# Minibinder variants against a bacterial polymerase beta nucleotidyltransferase domain-containing protein

Target sequence: MKRNLSKINSQILKLNNYFKTNKNIVAVFLFGSFGTDYEQPNSDIDLAILYKNNPTLYNELEIECQLSRFFERDNIDVINLNTAPIDICHEVLYTGNLLYCSDEILLSDFKEKVFKIYGDYGITLKKFYEDLKEGLRIKYGGNR

Starting binder sequence: PPPLTRRQLRAIYLRAGDYVAQGRVDEAERLIRRYKARFSGVNVQEGLAHLIRVDEEEQRARQ

Folding the sequences together gives this model.
């Protein structure tokens, strides 16, 4: 458990009722510093939504306005997981709290895709640093 | 001019919706057109149709 969400439990329950009315919402996560030891006064509430079909801008703005009303704050940041960069998707999945899910199969498929892509990126980065380390050893080696 | 933040886009969306709720559809359209460069990928008529549908749903709920 990485977060304490007790101060917004009632809002989360109301939000689940709202999310159920929109069949295009597959999953909603809360992530970022809210509820963690790193939370600051007036920290943003960071949310991420996975959709069945990518929404229009106006559909996103409507959802965001309703979230702002439920949390009684304007400092809401909402990420579209269908279009977010892979490193953001991984952060949300690895560190975030799942608030709502309407289709566990679609969510599982999305998780598998993200972790596969992110794993390939990590392997490439590891090889790059190994090559860099070997180059430095050749140039400055003998002392270590 | 500097690009609008997402929060500012939400405020414009709410103001346009308020115009529609007042029957001032021309003013809602004009507002959306003013900021359409910052509503990346936005069809103005699609946005206006969306706001009209939302208003009609809200009116039915009140009646």

All structures and outcomes here were computed rather than measured, and real binding may differ.

## Binder helix 1 and the target's glutamates

The Tyr13Lys design was predicted to bind more weakly than the starting binder, the first baseline. In helix 1, Tyr13 had rested against the target's Tyr58, Leu61, Glu62 and Cys65 and hydrogen-bonded to Glu62. With lysine, no reliable binding mode emerged, suggesting that a complementary charge could not replace the ring's broad surface.

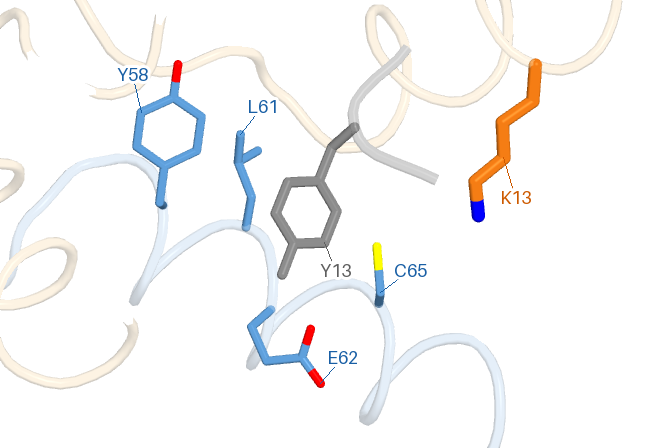
Tyr13Lys laid onto the earlier pose, with the old side chain gray, the new one orange, and target Tyr58, Leu61, Glu62 and Cys65 blue. These views use one predicted model apiece and draw its polar contacts as dashes; only those that persist from model to model count as bonds in the text.

With Arg6Trp+Phe39Trp+Gly47Tyr, the modelled association deteriorated. Arg6 had formed salt bridges with target Glu60 and Glu64, Phe39 in helix 2 had touched target Leu57 and Leu61, and Gly47 in helix 3 had grazed target Tyr58. The bulkier design could not be placed with confidence, and no single edit could be blamed.

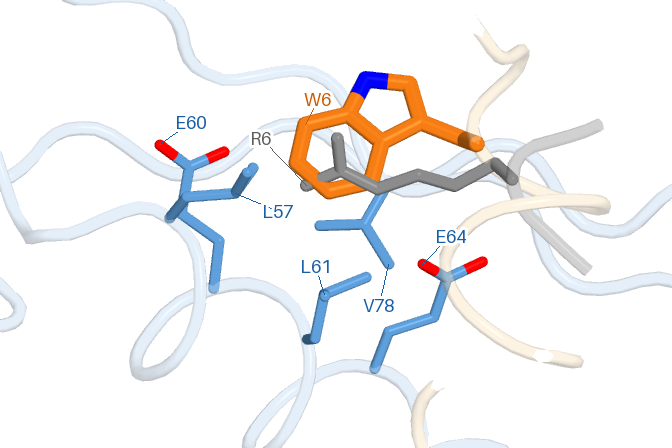
Arg6Trp beside target Leu57, Glu60, Leu61, Glu64 and Val78.

Gly17Lys was expected to increase binding greatly and became the baseline. Glycine had made no steady contact, whereas lysine reached from helix 1 to form a salt bridge with target Glu62. That charge pair probably drove the gain, and replacing a flexible glycine may also have steadied the helix.

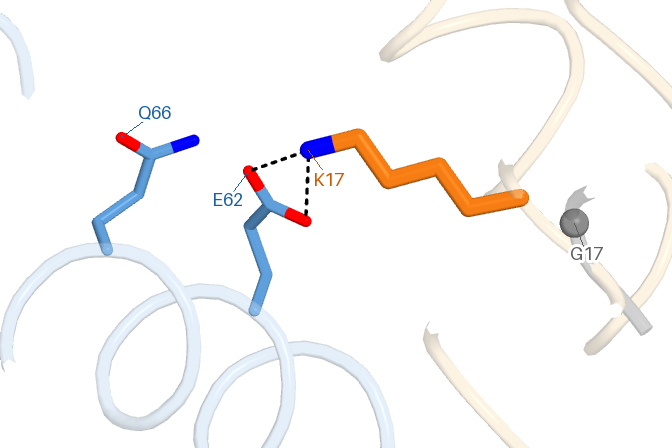
Gly17Lys with target Glu62 and Gln66.

The predicted interface for Arg6Trp alone was worse than the baseline's. Tryptophan lay against the target's Leu57, Glu60, Leu61 and Glu64 and hydrogen-bonded to Glu64, but both of arginine's salt bridges disappeared and neighboring contacts shifted. This acidic patch seemed to favor charge over added bulk.

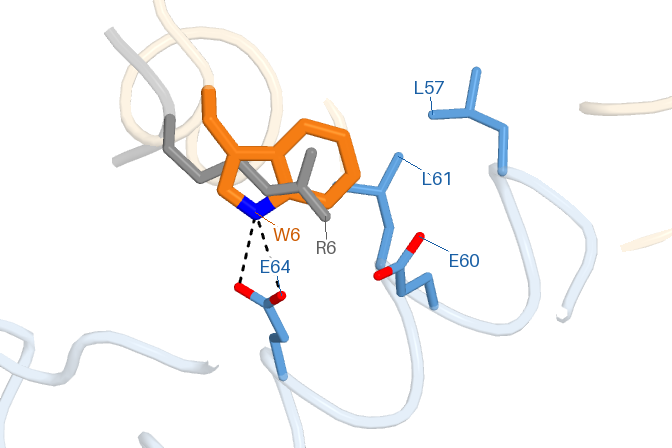
Arg6Trp with target Leu57, Glu60, Leu61 and Glu64.

After Arg6Lys+Arg10Pro+Tyr13Phe, the binder was predicted to hold on far more loosely, with no dependable pose. Arg10 had formed a salt bridge with target Glu64 and a hydrogen bond to the backbone of target Asp74. Proline can do neither and tends to break helices, while phenylalanine lacks tyrosine's hydroxyl and lysine is shorter than arginine. Their effects could not be separated.

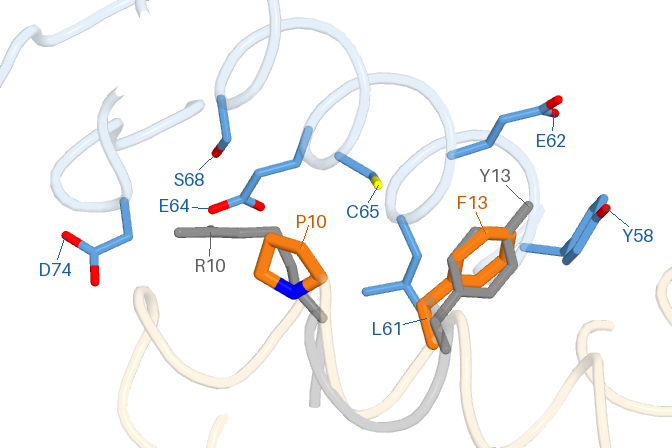
Tyr13Phe and Arg10Pro among target Tyr58, Leu61, Glu62, Glu64, Cys65 and Asp74.

## Binder helix 3 and the arginines of helix 1

Glu58His left the computed hold on the target looser. The binder's Glu58, in helix 3, had sat near the like charge of target Glu62, and histidine made no lasting contact. Removing a repulsion would normally help, so the contacts did not explain the loss.

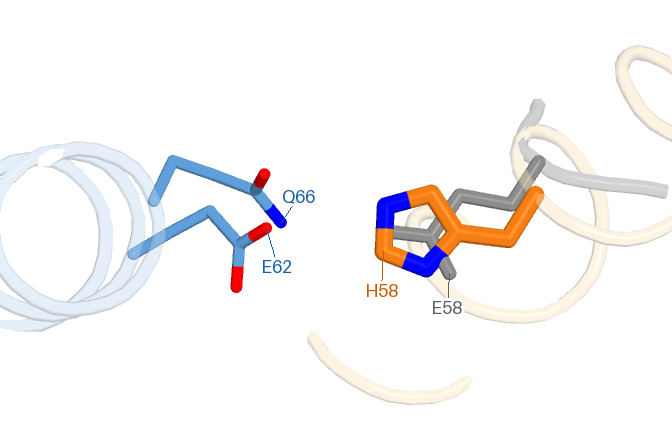
Binder edit Glu58His near target Glu62 and Gln66.

The modelled interaction gained strength with Gly47Met, which joined Gly17Lys in the baseline. Methionine packed against target Tyr58, which glycine had hardly reached, and the backbone of binder Asn43 gained a hydrogen bond to the same tyrosine. Covering the ring with a flexible, nonpolar side chain plausibly outweighed losses elsewhere, including binder Tyr13's contact with it.

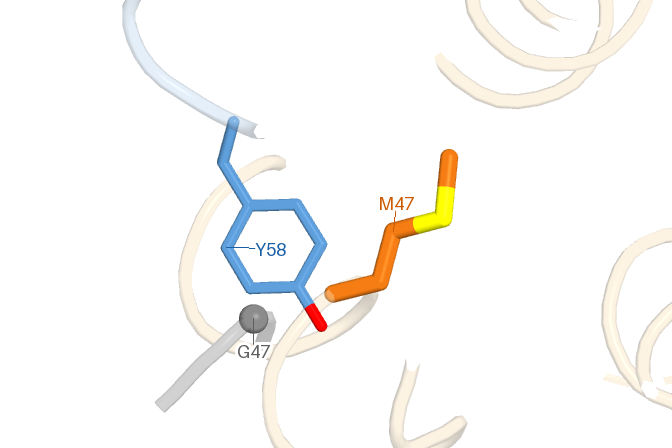
Gly47Met beside target Tyr58.

For Arg7Lys+Arg10Lys+Glu46Arg, the predicted interface was far worse than the baseline's. Position 7 lost its salt bridges to target Asp44 and Asp77. Position 10 lost its bridge to target Glu64 and its hydrogen bonds to the target backbone at Asp74 and Ile76. In helix 3, Arg46 only brushed target Tyr58, where glutamate had packed. Any of these losses could have contributed.

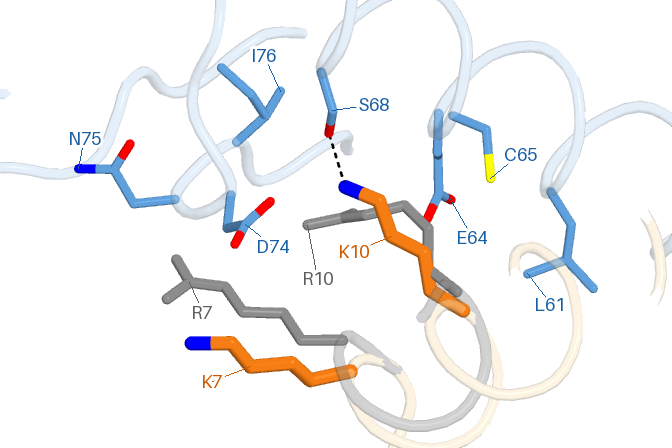
Arg10Lys and Arg7Lys with target Glu64, Cys65, Ser68, Asp74, Asn75 and Ile76.

With Glu58Gln, binding was expected to stay about level, and the edit was not carried forward. Glutamine replaced the like-charge approach to target Glu62 with a hydrogen bond. Together with the histidine result, this suggested that the repulsion cost little.

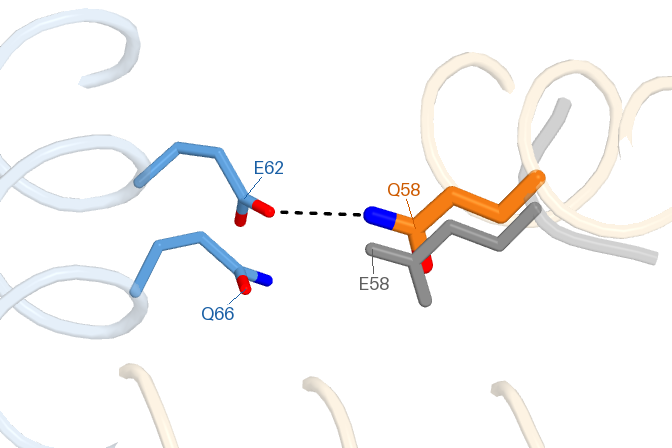
Binder edit Glu58Gln near target Glu62 and Gln66.

## Along the target helix from Tyr58 to Ser68

After Arg10His, the modelled binder held on far more loosely. Histidine still touched target Glu64 and Cys65, and hydrogen-bonded to their backbones and to target Ser68. These bonds apparently could not make up for arginine's salt bridge and its reach to the target backbone at Asp74 and Ile76.

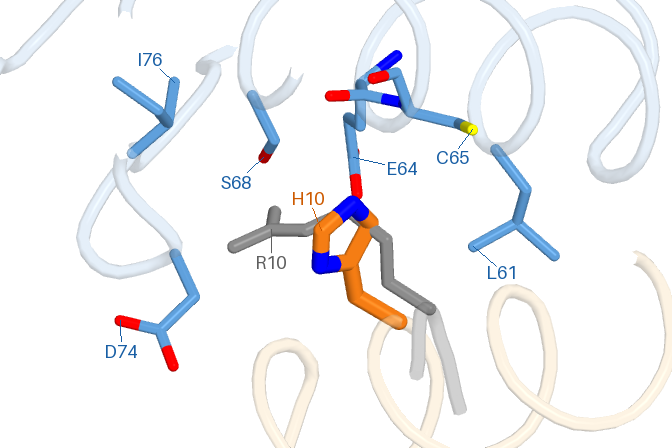
Arg10His with target Glu64, Cys65, Ser68, Asp74 and Ile76.

Tyr13Val left the predicted hold much looser, and the binder's placement became uncertain. Valine was probably too short to span target Leu61, Glu62 and Cys65 as tyrosine had. It also lacks a hydroxyl, and its branched shape suits helices poorly.

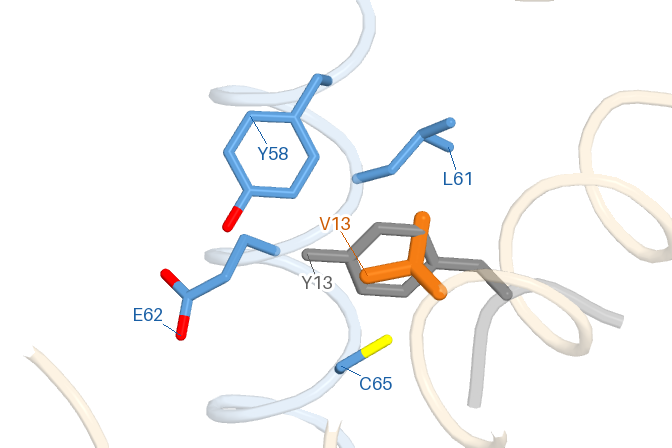
Tyr13Val with target Tyr58, Leu61, Glu62 and Cys65.

The computed interaction lost much of its strength with Arg10Lys alone. Lysine stayed against target Glu64 and Cys65 and bonded to target Ser68, but lost arginine's salt bridge and backbone hydrogen bonds. Binder Arg7 lost its salt bridges too. Positive charge thus seemed insufficient without arginine's forked tip, which can donate several hydrogen bonds at once.

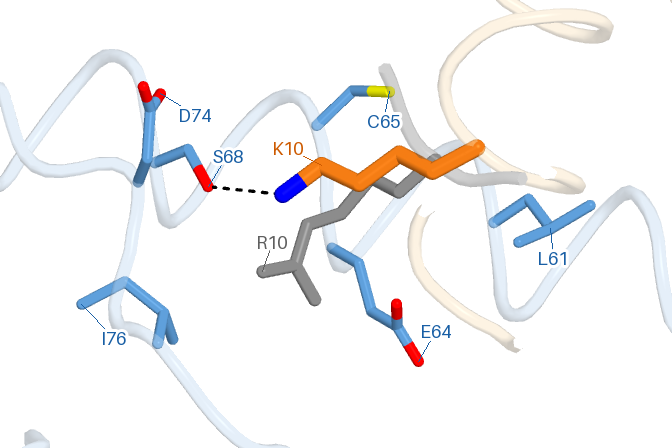
Arg10Lys with target Glu64, Cys65, Ser68, Asp74 and Ile76.

The interface for His50Asn was predicted to be far worse than the baseline's. Both side chains contacted target Tyr58 from helix 3, and binder Val54 even gained a contact with target Glu62, so the contacts offered no clear explanation. A ring may simply fit against tyrosine better than a small amide does.

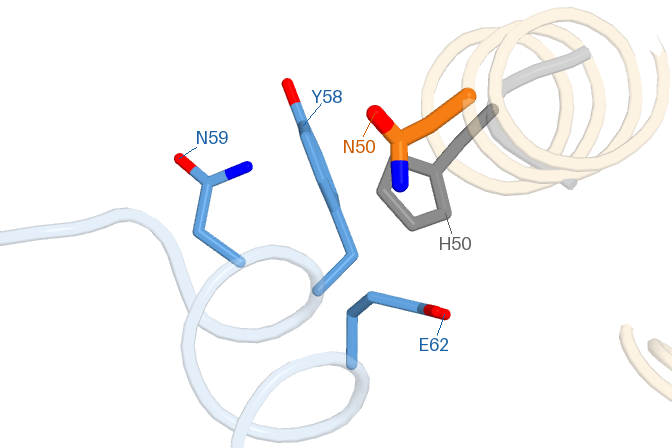
His50Asn beside target Tyr58, Asn59 and Glu62.

Arg10Ile was expected to decrease binding sharply. Isoleucine kept only the packing against target Glu64, and binder Arg7 let go of target Asp44 and Asn75. New nonpolar contacts from binder Phe39 did not compensate, again pointing to the importance of Arg10's polar network.

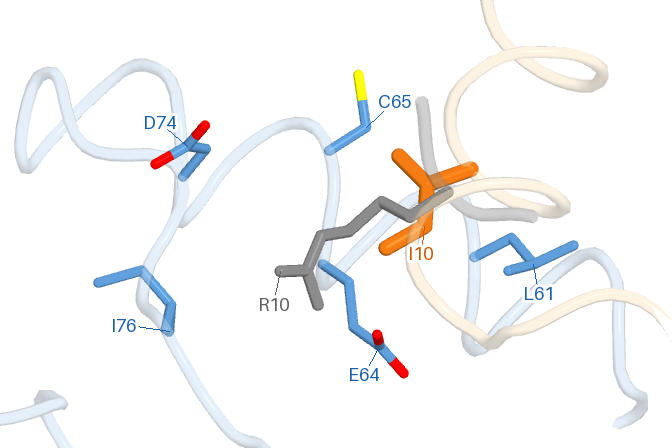
Arg10Ile with target Leu61, Glu64, Cys65, Asp74 and Ile76.

## The interface rim and the surroundings of target Tyr58

After Asp18Pro, the binder was predicted to grip far more loosely and had no trustworthy pose. Asp18 had made no steady target contact, so the likely cause was structural: proline may have distorted helix 1 right beside Lys17.

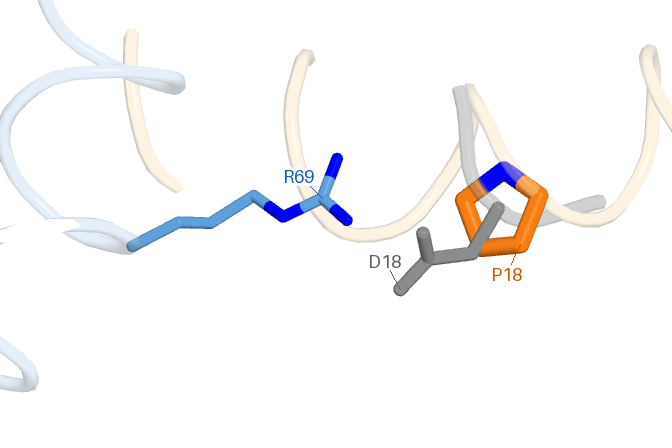
Asp18Pro with target Arg69.

Tyr13Leu+Leu14Arg+Val42Leu left the modelled hold far looser, with no well-defined complex. The edits removed Tyr13's ring, put a charge where Leu14 had touched target Cys65, and enlarged the loop residue lying against target Tyr58. The result matched the other Tyr13 replacements, although this design did not isolate that edit.

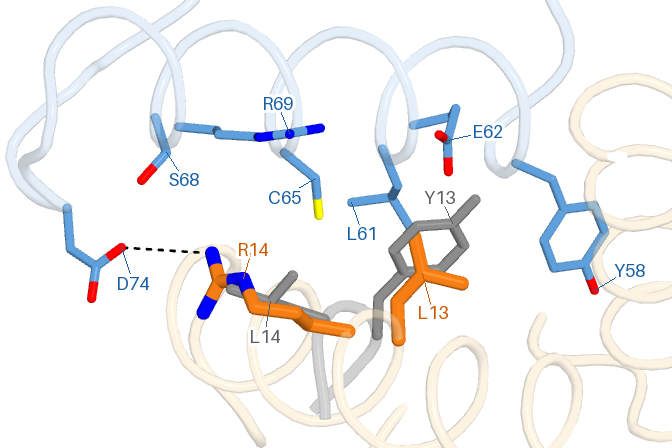
Tyr13Leu and Leu14Arg among target Tyr58, Leu61, Glu62, Cys65, Ser68 and Arg69.

With Arg38Asp+His50Phe+Glu57Ala, the predicted interaction gained strength, and all three edits were kept. Phe50 lay against the target's Tyr58, Asn59 and Glu62, where histidine had met only Tyr58. Binder Asp38 in helix 2 just skimmed target Leu57, and binder position 57 in helix 3 had no steady contact before or after. Phenylalanine's wider packing was a plausible contributor, but it was never tested alone.

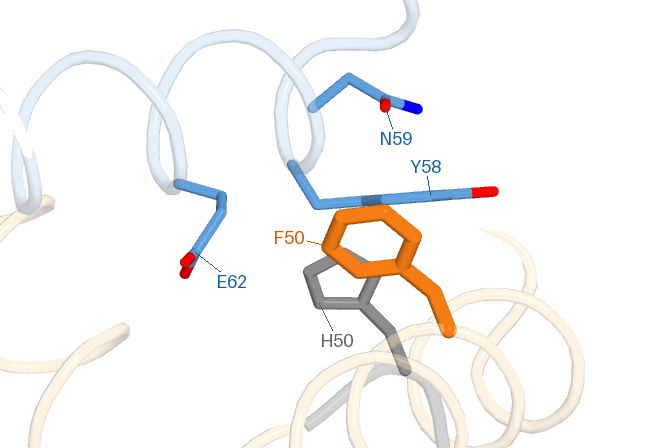
His50Phe beside target Tyr58, Asn59 and Glu62.

## The whole interface

The best design overall carried Gly17Lys+Arg38Asp+Gly47Met+His50Phe+Glu57Ala. It had a confidently modelled interface and was predicted to bind far better than the starting binder.

Its sequence: PPPLTRRQLRAIYLRAKDYVAQGRVDEAERLIRRYKADFSGVNVQEMLAFLIRVDEAEQRARQ

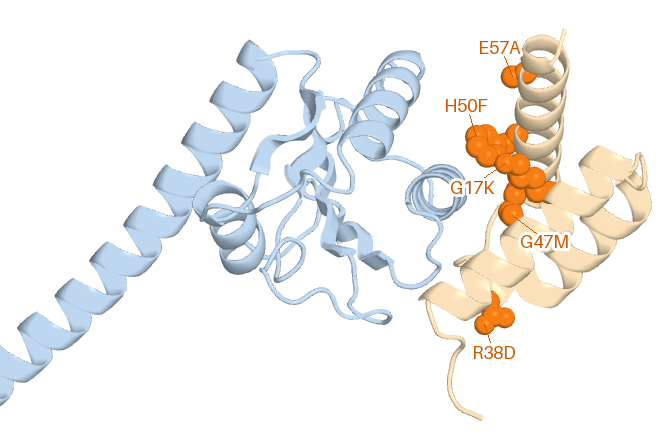
The final complex, with the target pale blue, the binder pale orange, and side chains that differ from the start as orange spheres.

The predictions favored a binder whose helix 1 met the target's acidic residues with long, positive side chains: Arg6 for target Glu60 and Glu64, Arg10 for target Glu64 and the Asp74 backbone, and Lys17 for target Glu62. Binder Arg7 added contacts with the target loop at Asp74 and Asn75, though it was never edited alone. Amid these charges, Tyr13 supplied a broad ring and a hydrogen bond to target Glu62.

Around target Tyr58, the predictions favored nonpolar cover, provided by binder Val42, Met47 and a ring at position 50. They disfavored replacing Arg10, even with lysine, as well as removing the ring at 13 or 50, trading Arg6's charge for bulk, and putting proline within helix 1. Neutralizing binder Glu58 brought no predicted benefit.